Researcher: The target is ribosomal protein S18-alanine N-acetyltransferase from Carnobacterium: MENEKYTKKQIEIDYRFSSIEETSYTAKDLFDLAEVSYPHGSPWSTETFKKDLKQPYVQYEIICLGTELLGFIGYRQLFDEVELTNIAVHPKVQGQGLSQAFLVQWIKKLHQARVIHLEVRKSNQVAIHVYKKVGFKLINIRQDYYDYPVEDAVIMNLEIKEE

The starting design is a 71-residue minibinder: SERKERLQRKADRLYREYMEAGIKRLNASDSEEEREKILEQIEEVEKMYRNASVMIENEDYLQELRRRGQN

The predicted pose of the binder on its target:
Amino acid sequence: MENEKYTKKQIEIDYRFSSIEETSYTAKDLFDLAEVSYPHGSPWSTETFKKDLKQPYVQYEIICLGTELLGFIGYRQLFDEVELTNIAVHPKVQGQGLSQAFLVQWIKKLHQARVIHLEVRKSNQVAIHVYKKVGFKLINIRQDYYDYPVEDAVIMNLEIKEE
Amino acid sequence: SERKERLQRKADRLYREYMEAGIKRLNASDSEEEREKILEQIEEVEKMYRNASVMIENEDYLQELRRRGQN
């Protein structure tokens, strides 16, 4: 009896995950990635990214392969509360579970976080699915929260248990 | 605004709680190595409080950014 063995050829891809502060990536690099990652281009200008990076409370985690930037997570932390404010993953690596893996790695690095909050467009069911797989739960829906276009937001959070 | 006031009250409360705990541990410490670690933690709490204050001051700017549809 012959068993057909599906062998997924494991190409060991050495993604690097770090704080942007430990890199030479710039606001332009974040903009360029966002420009190709969103259907209508980056919602933020390079100057907006530059202003965000200058804020002492703003933090960015990145994922890269060699020198190529493949993703970022922008967030803010008020003591034990974290707000995920923006995330991008390059389209050429989308659909490979990288977004989920990136979120998991980012969460593991958070210092003394008790809860993570985010808002997401109700129509963005792909992102909502990824957040649920990571463990985020729906908390509320806020009507007409977003502009350009006007749309409801799904409010989600993840409670982090102390070990 | 009401949101800024709530955030400031939370930041002030957490700062007091963390600093009181840190000072209590510092006063109970017996070794110089332990005292140095506690002082580093206290310095981190002060940095966190300064960063929270700047963030709260910028709340209107942050609200505008959120409404522009970052996913």

How does it sit?

Modeller: All structures and binding outcomes here are computed, not measured. The binder's L14, Y18, M48 and Y49 gather around target F79, while its K10 pairs with target D80 and E81. Its second helix runs across target P56 and Y57, then places R66 against target E83. In the binder's tail, Q70 rests on target P43 and N86.

Researcher: Could the binder swap A11V weaken the interaction?

Modeller: Unlikely; it should stay similar. In the first helix, alanine only grazes target F79, whereas valine rests against target L78. That contact brings no evident benefit, so the starting design remains the parent, the best so far and the base for the next variant.

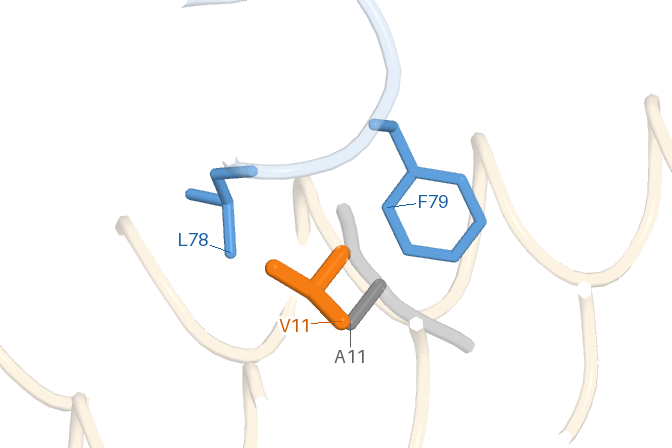
A11V beside target L78 and F79, with the old side chain gray, the new one orange and target residues blue. Dashes in these pictures mark polar contacts in a single prediction; the discussion ignores those that don't recur across predictions.

Researcher: I need a binder at least as good as the parent. Does Y18W clear that bar?

Modeller: Yes, it is predicted to surpass it. This first-helix tyrosine contacts target F79; tryptophan keeps that contact and reaches target D80 and Q112. Its larger ring probably covers more of the patch. This becomes the parent.

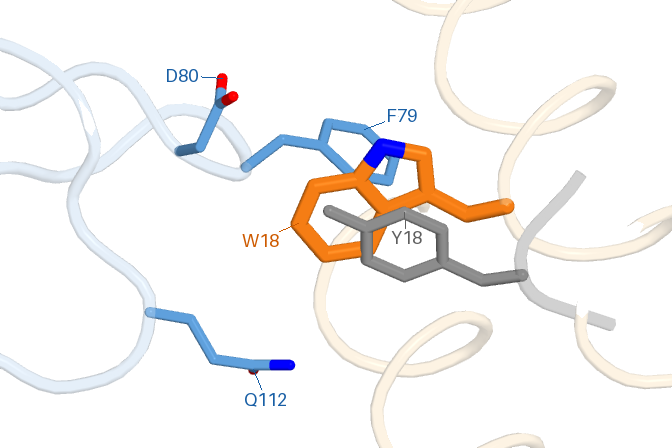
Y18W with target F79, D80 and Q112.

Researcher: How would you characterise the impact of M48A with G69Q on the bound state?

Modeller: It is predicted to be destabilised. In the second helix, alanine loses most of methionine's contact with target F79. In the tail, glutamine gains contacts with target W44 and R121, but binder Q70 leaves W44. Either swap could be responsible, and neither is kept.

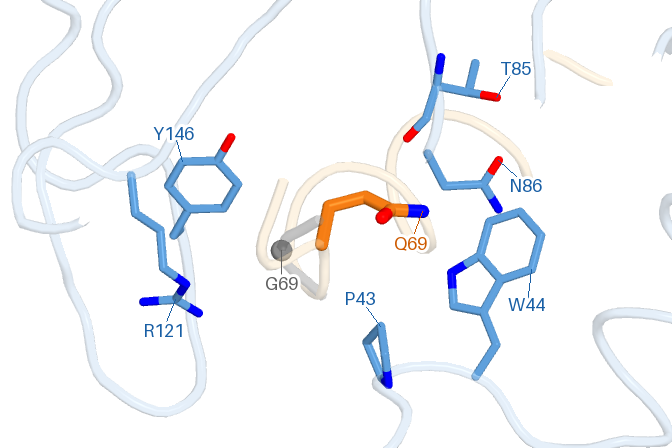
G69Q near target P43, W44, R121 and Y146.

Researcher: What's the effect of R66V on binding?

Modeller: Negative, by prediction. Late in the second helix, valine still touches target Y145 but cannot replace arginine's salt bridge to target E83. Binder L62 and Q70 also lose contacts. The charge pairing probably helps seat this end, so arginine stays.

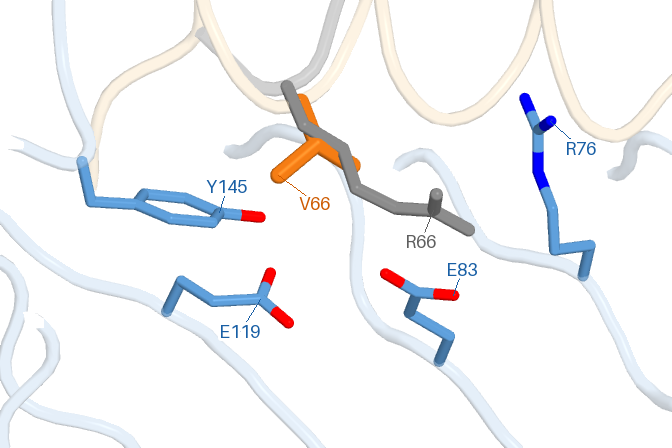
R66V with target R76, E83, E119 and Y145.

Researcher: Could K10A with R66I weaken the interaction?

Modeller: Yes, it likely weakens it greatly. In the parent, binder K10 and R66 form salt bridges with target E81 and E83 respectively. Removing both charges plausibly costs an anchor on each helix, but the variant cannot be placed reliably, so its contacts are unknown. The parent stays.

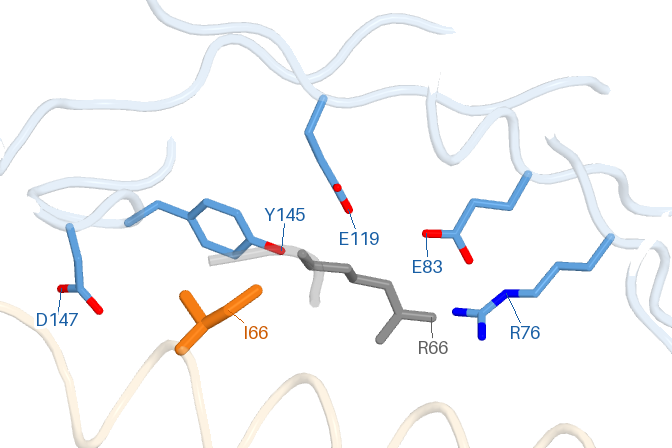
R66I laid onto the parent's pose, near target E83, E119 and Y145.

Researcher: Does L14K with Q70A at least match the parent?

Modeller: Yes, and it should surpass it. In the first helix, lysine preserves leucine's contact with target F79 and adds a salt bridge to target D80, despite the target's positive R114 nearby. In the tail, alanine retains glutamine's packing partners while its backbone hydrogen-bonds to target Y38 and I87. Binder N71 gains contacts too. The credit cannot be divided, and both swaps carry forward.

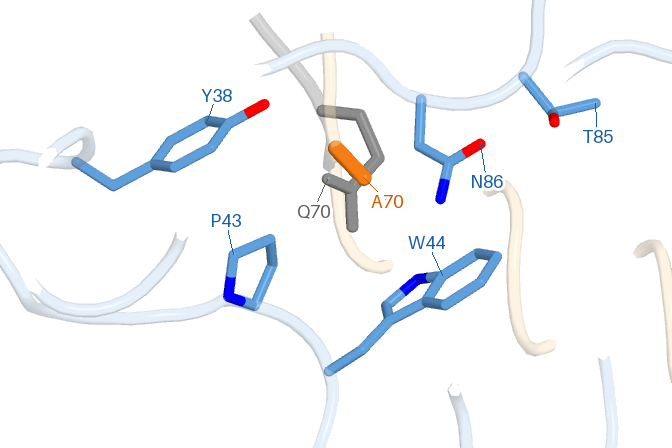
Q70A among target Y38, P43, W44 and N86.

Researcher: What do S53N and L62I do to the bound state?

Modeller: They are predicted to stabilise it. Both lie in the second helix, and their own contacts don't explain why: position 53 has no lasting partner before or after, and isoleucine meets target Y57 as leucine does. Elsewhere, binder R66 gains a salt bridge to target E119, and the tail's contacts shift. This variant is the new parent.

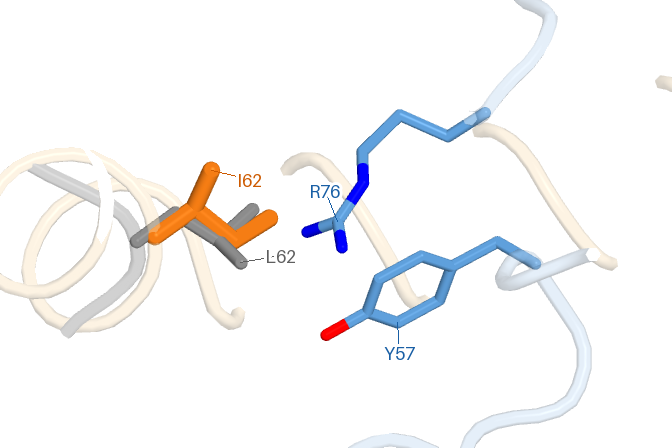
L62I beside target Y57 and R76.

Researcher: How does R67W with G69E affect binding?

Modeller: Negative, and strongly so in the prediction. At the second helix's end, arginine lies against target Y145 and shares a backbone hydrogen bond with target D147. Tryptophan instead settles among target residues including Y38, W44 and F49, and glutamate leans on Y38, which glycine only brushes. Binder R66 loses its salt bridges to target E83 and E119, suggesting a costly rearrangement. Both swaps are dropped.

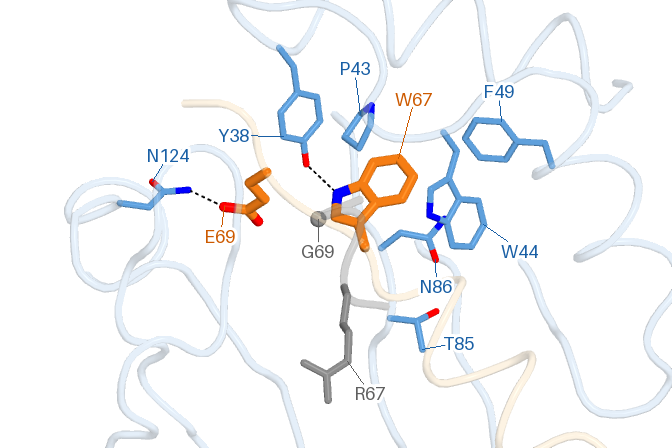
R67W and G69E near target Y38, W44 and F49, with the old binder laid onto the new pose.

Researcher: Might K14L with N71Q weaken the interaction?

Modeller: Yes, it likely does. Leucine keeps target F79 but gives up lysine's salt bridges to target D80 and E81. At the binder's tip, glutamine retains asparagine's hydrogen bonds to target E119 and Y131 but loses target Y38 and V120. Both sets of losses could matter, and the parent stands.

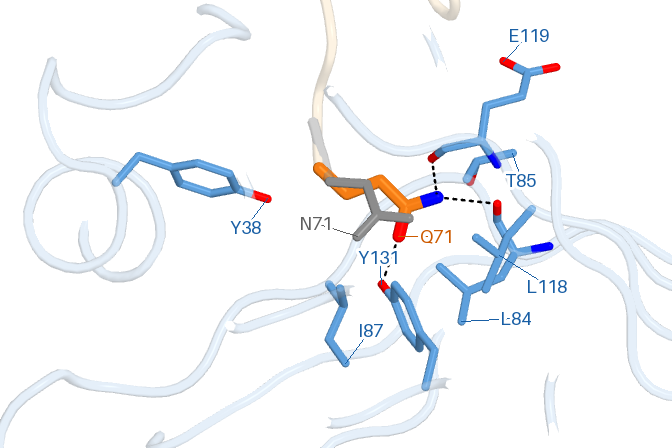
N71Q with target Y38, I87, E119 and Y131.

Researcher: Is Y61L with N71Q at least as good as the parent?

Modeller: No, it is predicted to fall short. Tyrosine in the second helix lies against target K51, while leucine finds no steady partner. Glutamine here leaves asparagine's site by target I87, V120 and Y131, bonding through its backbone to target N124. The longer amide may fit poorly, though the effects aren't separated. Neither swap is kept.

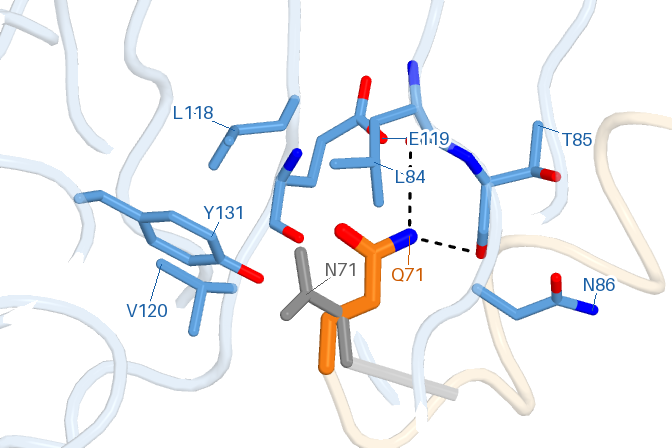
N71Q near target E119, V120 and Y131.

Researcher: How does the bound state respond to A70Q with N71Q?

Modeller: It is expected to be destabilised. Binder Q70 hydrogen-bonds to target Y38 and T85 but lacks alanine's backbone bond to target I87. Binder Q71 moves to target P43 and R121, giving up the bonds to target E119 and Y131. The pair appears to unseat the tail, so the parent stays.

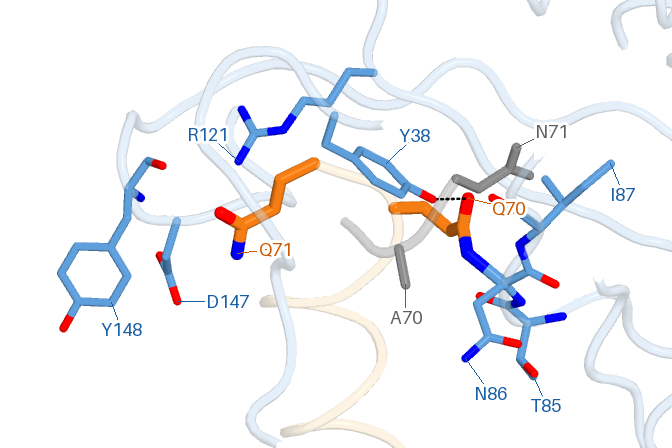
A70Q and N71Q near target Y38, T85, I87 and R121, with the old binder laid onto the new pose.

Researcher: And the effect of A70M?

Modeller: Positive, as modelled. Methionine keeps alanine's backbone bonds to target Y38 and I87, and extends its packing beyond target W44 and N86 to A34, Y38, P43 and F49. A flexible, nonpolar side chain seems to suit this largely aromatic pocket. The swap joins the parent.

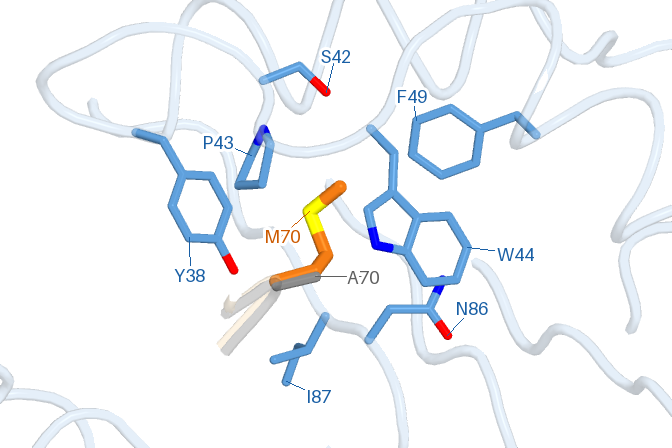
A70M among target Y38, P43, W44, F49 and N86.

Researcher: Could K14Y with A52F weaken the interaction?

Modeller: Yes, the predicted loss is large. Tyrosine still touches target F79 and hydrogen-bonds to target D80, E81 and R114, but lysine's salt bridges are gone. In the second helix, phenylalanine presses on target L78, which alanine hardly reaches. Lost charge or added crowding could explain it, and neither swap carries forward.

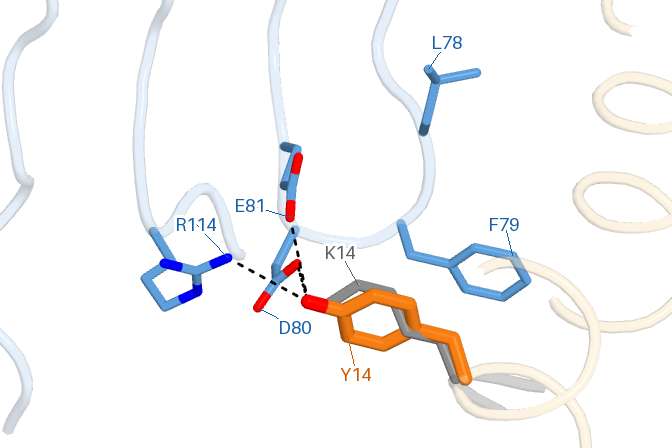
K14Y with target F79, D80, E81 and R114.

Researcher: Does Y15W with N51W clear the parent's bar?

Modeller: No, it likely falls short. Binder position 15, in the first helix, still contacts target F79, and position 51, in the second, still contacts target P56 and Y57. The larger rings find no new partners, but the contacts don't explain the decline. The parent is unchanged.

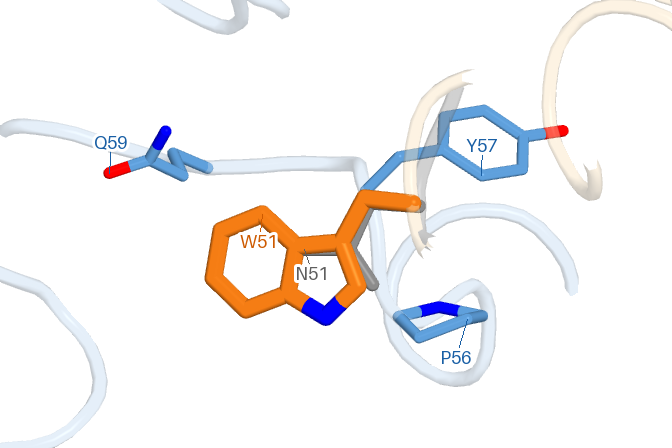
N51W beside target P56, Y57 and Q59.

Researcher: How would you characterise the bound state with M70S?

Modeller: Destabilised, according to the prediction. Of methionine's pocket partners, serine keeps only target Y38, and the backbone bonds to target Y38 and I87 disappear. Alanine holds those bonds despite being small, so polarity may matter as well as size. Methionine stays.

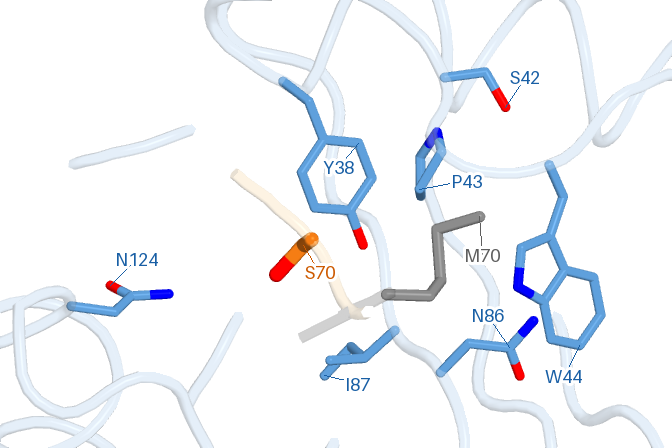
M70S among target Y38, P43, W44 and I87.

Researcher: What does A11T with Y15W do to binding?

Modeller: Negative, as computed. Threonine rests on target L78, which alanine only skims, and tryptophan meets target F79 as tyrosine does. Binder K10, R67 and N71 lose packing against target E81, Y145 and I87 respectively, so added bulk on the first helix may shift the binder. Neither swap is kept.

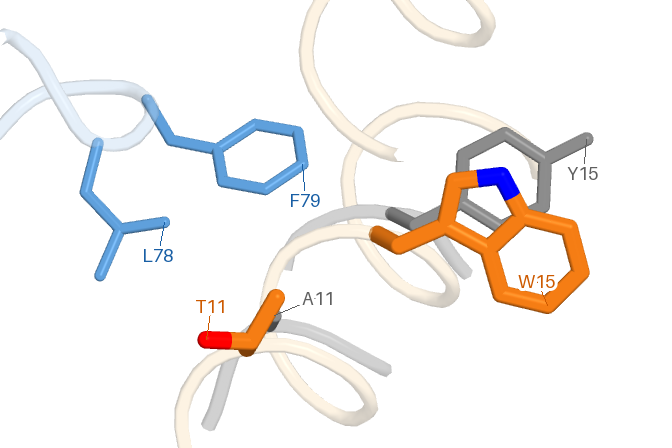
A11T and Y15W beside target L78 and F79.

Researcher: Which design ranks best overall?

Modeller: The one carrying L14K, Y18W, S53N, L62I and Q70M relative to the start. Its predicted binding is far better, and its interface is modelled with confidence: SERKERLQRKADRKYREWMEAGIKRLNASDSEEEREKILEQIEEVEKMYRNANVMIENEDYIQELRRRGMN

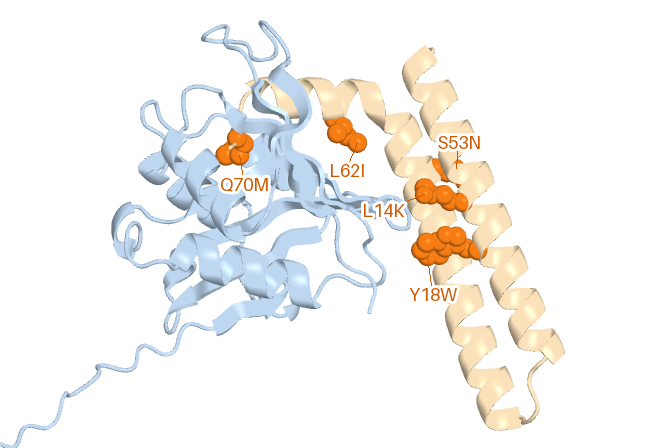
The final complex, with the target pale blue, the binder pale orange and side chains that differ from the start as orange spheres.

Researcher: What does this target want from a binder?

Modeller: The predictions favor surrounding target F79 with aromatic and nonpolar side chains, here binder Y15, W18, M48 and Y49, with tryptophan at 18 supported by a lone swap. They favor positive charges facing the target's acids: lysines at binder 10 and 14 by target D80 and E81, and, with more direct evidence, arginine at 66 by target E83 and E119. Between those patches, binder N51, V54, M55 and I62 cover target Y57.

In the tail, they favor methionine at 70 in the pocket around target Y38, W44 and F49, with its backbone bonds intact. Asparagine appears preferable at 71, though glutamine there always comes with another swap.

They disfavor removing the charge at binder 66 or putting serine at 70. Variants with larger aromatics at binder 15, 51, 52 or 67 also rank lower, although those swaps all come in pairs. Added bulk seems to help where it reaches more of the target while preserving the salt bridges and the tail's backbone bonds.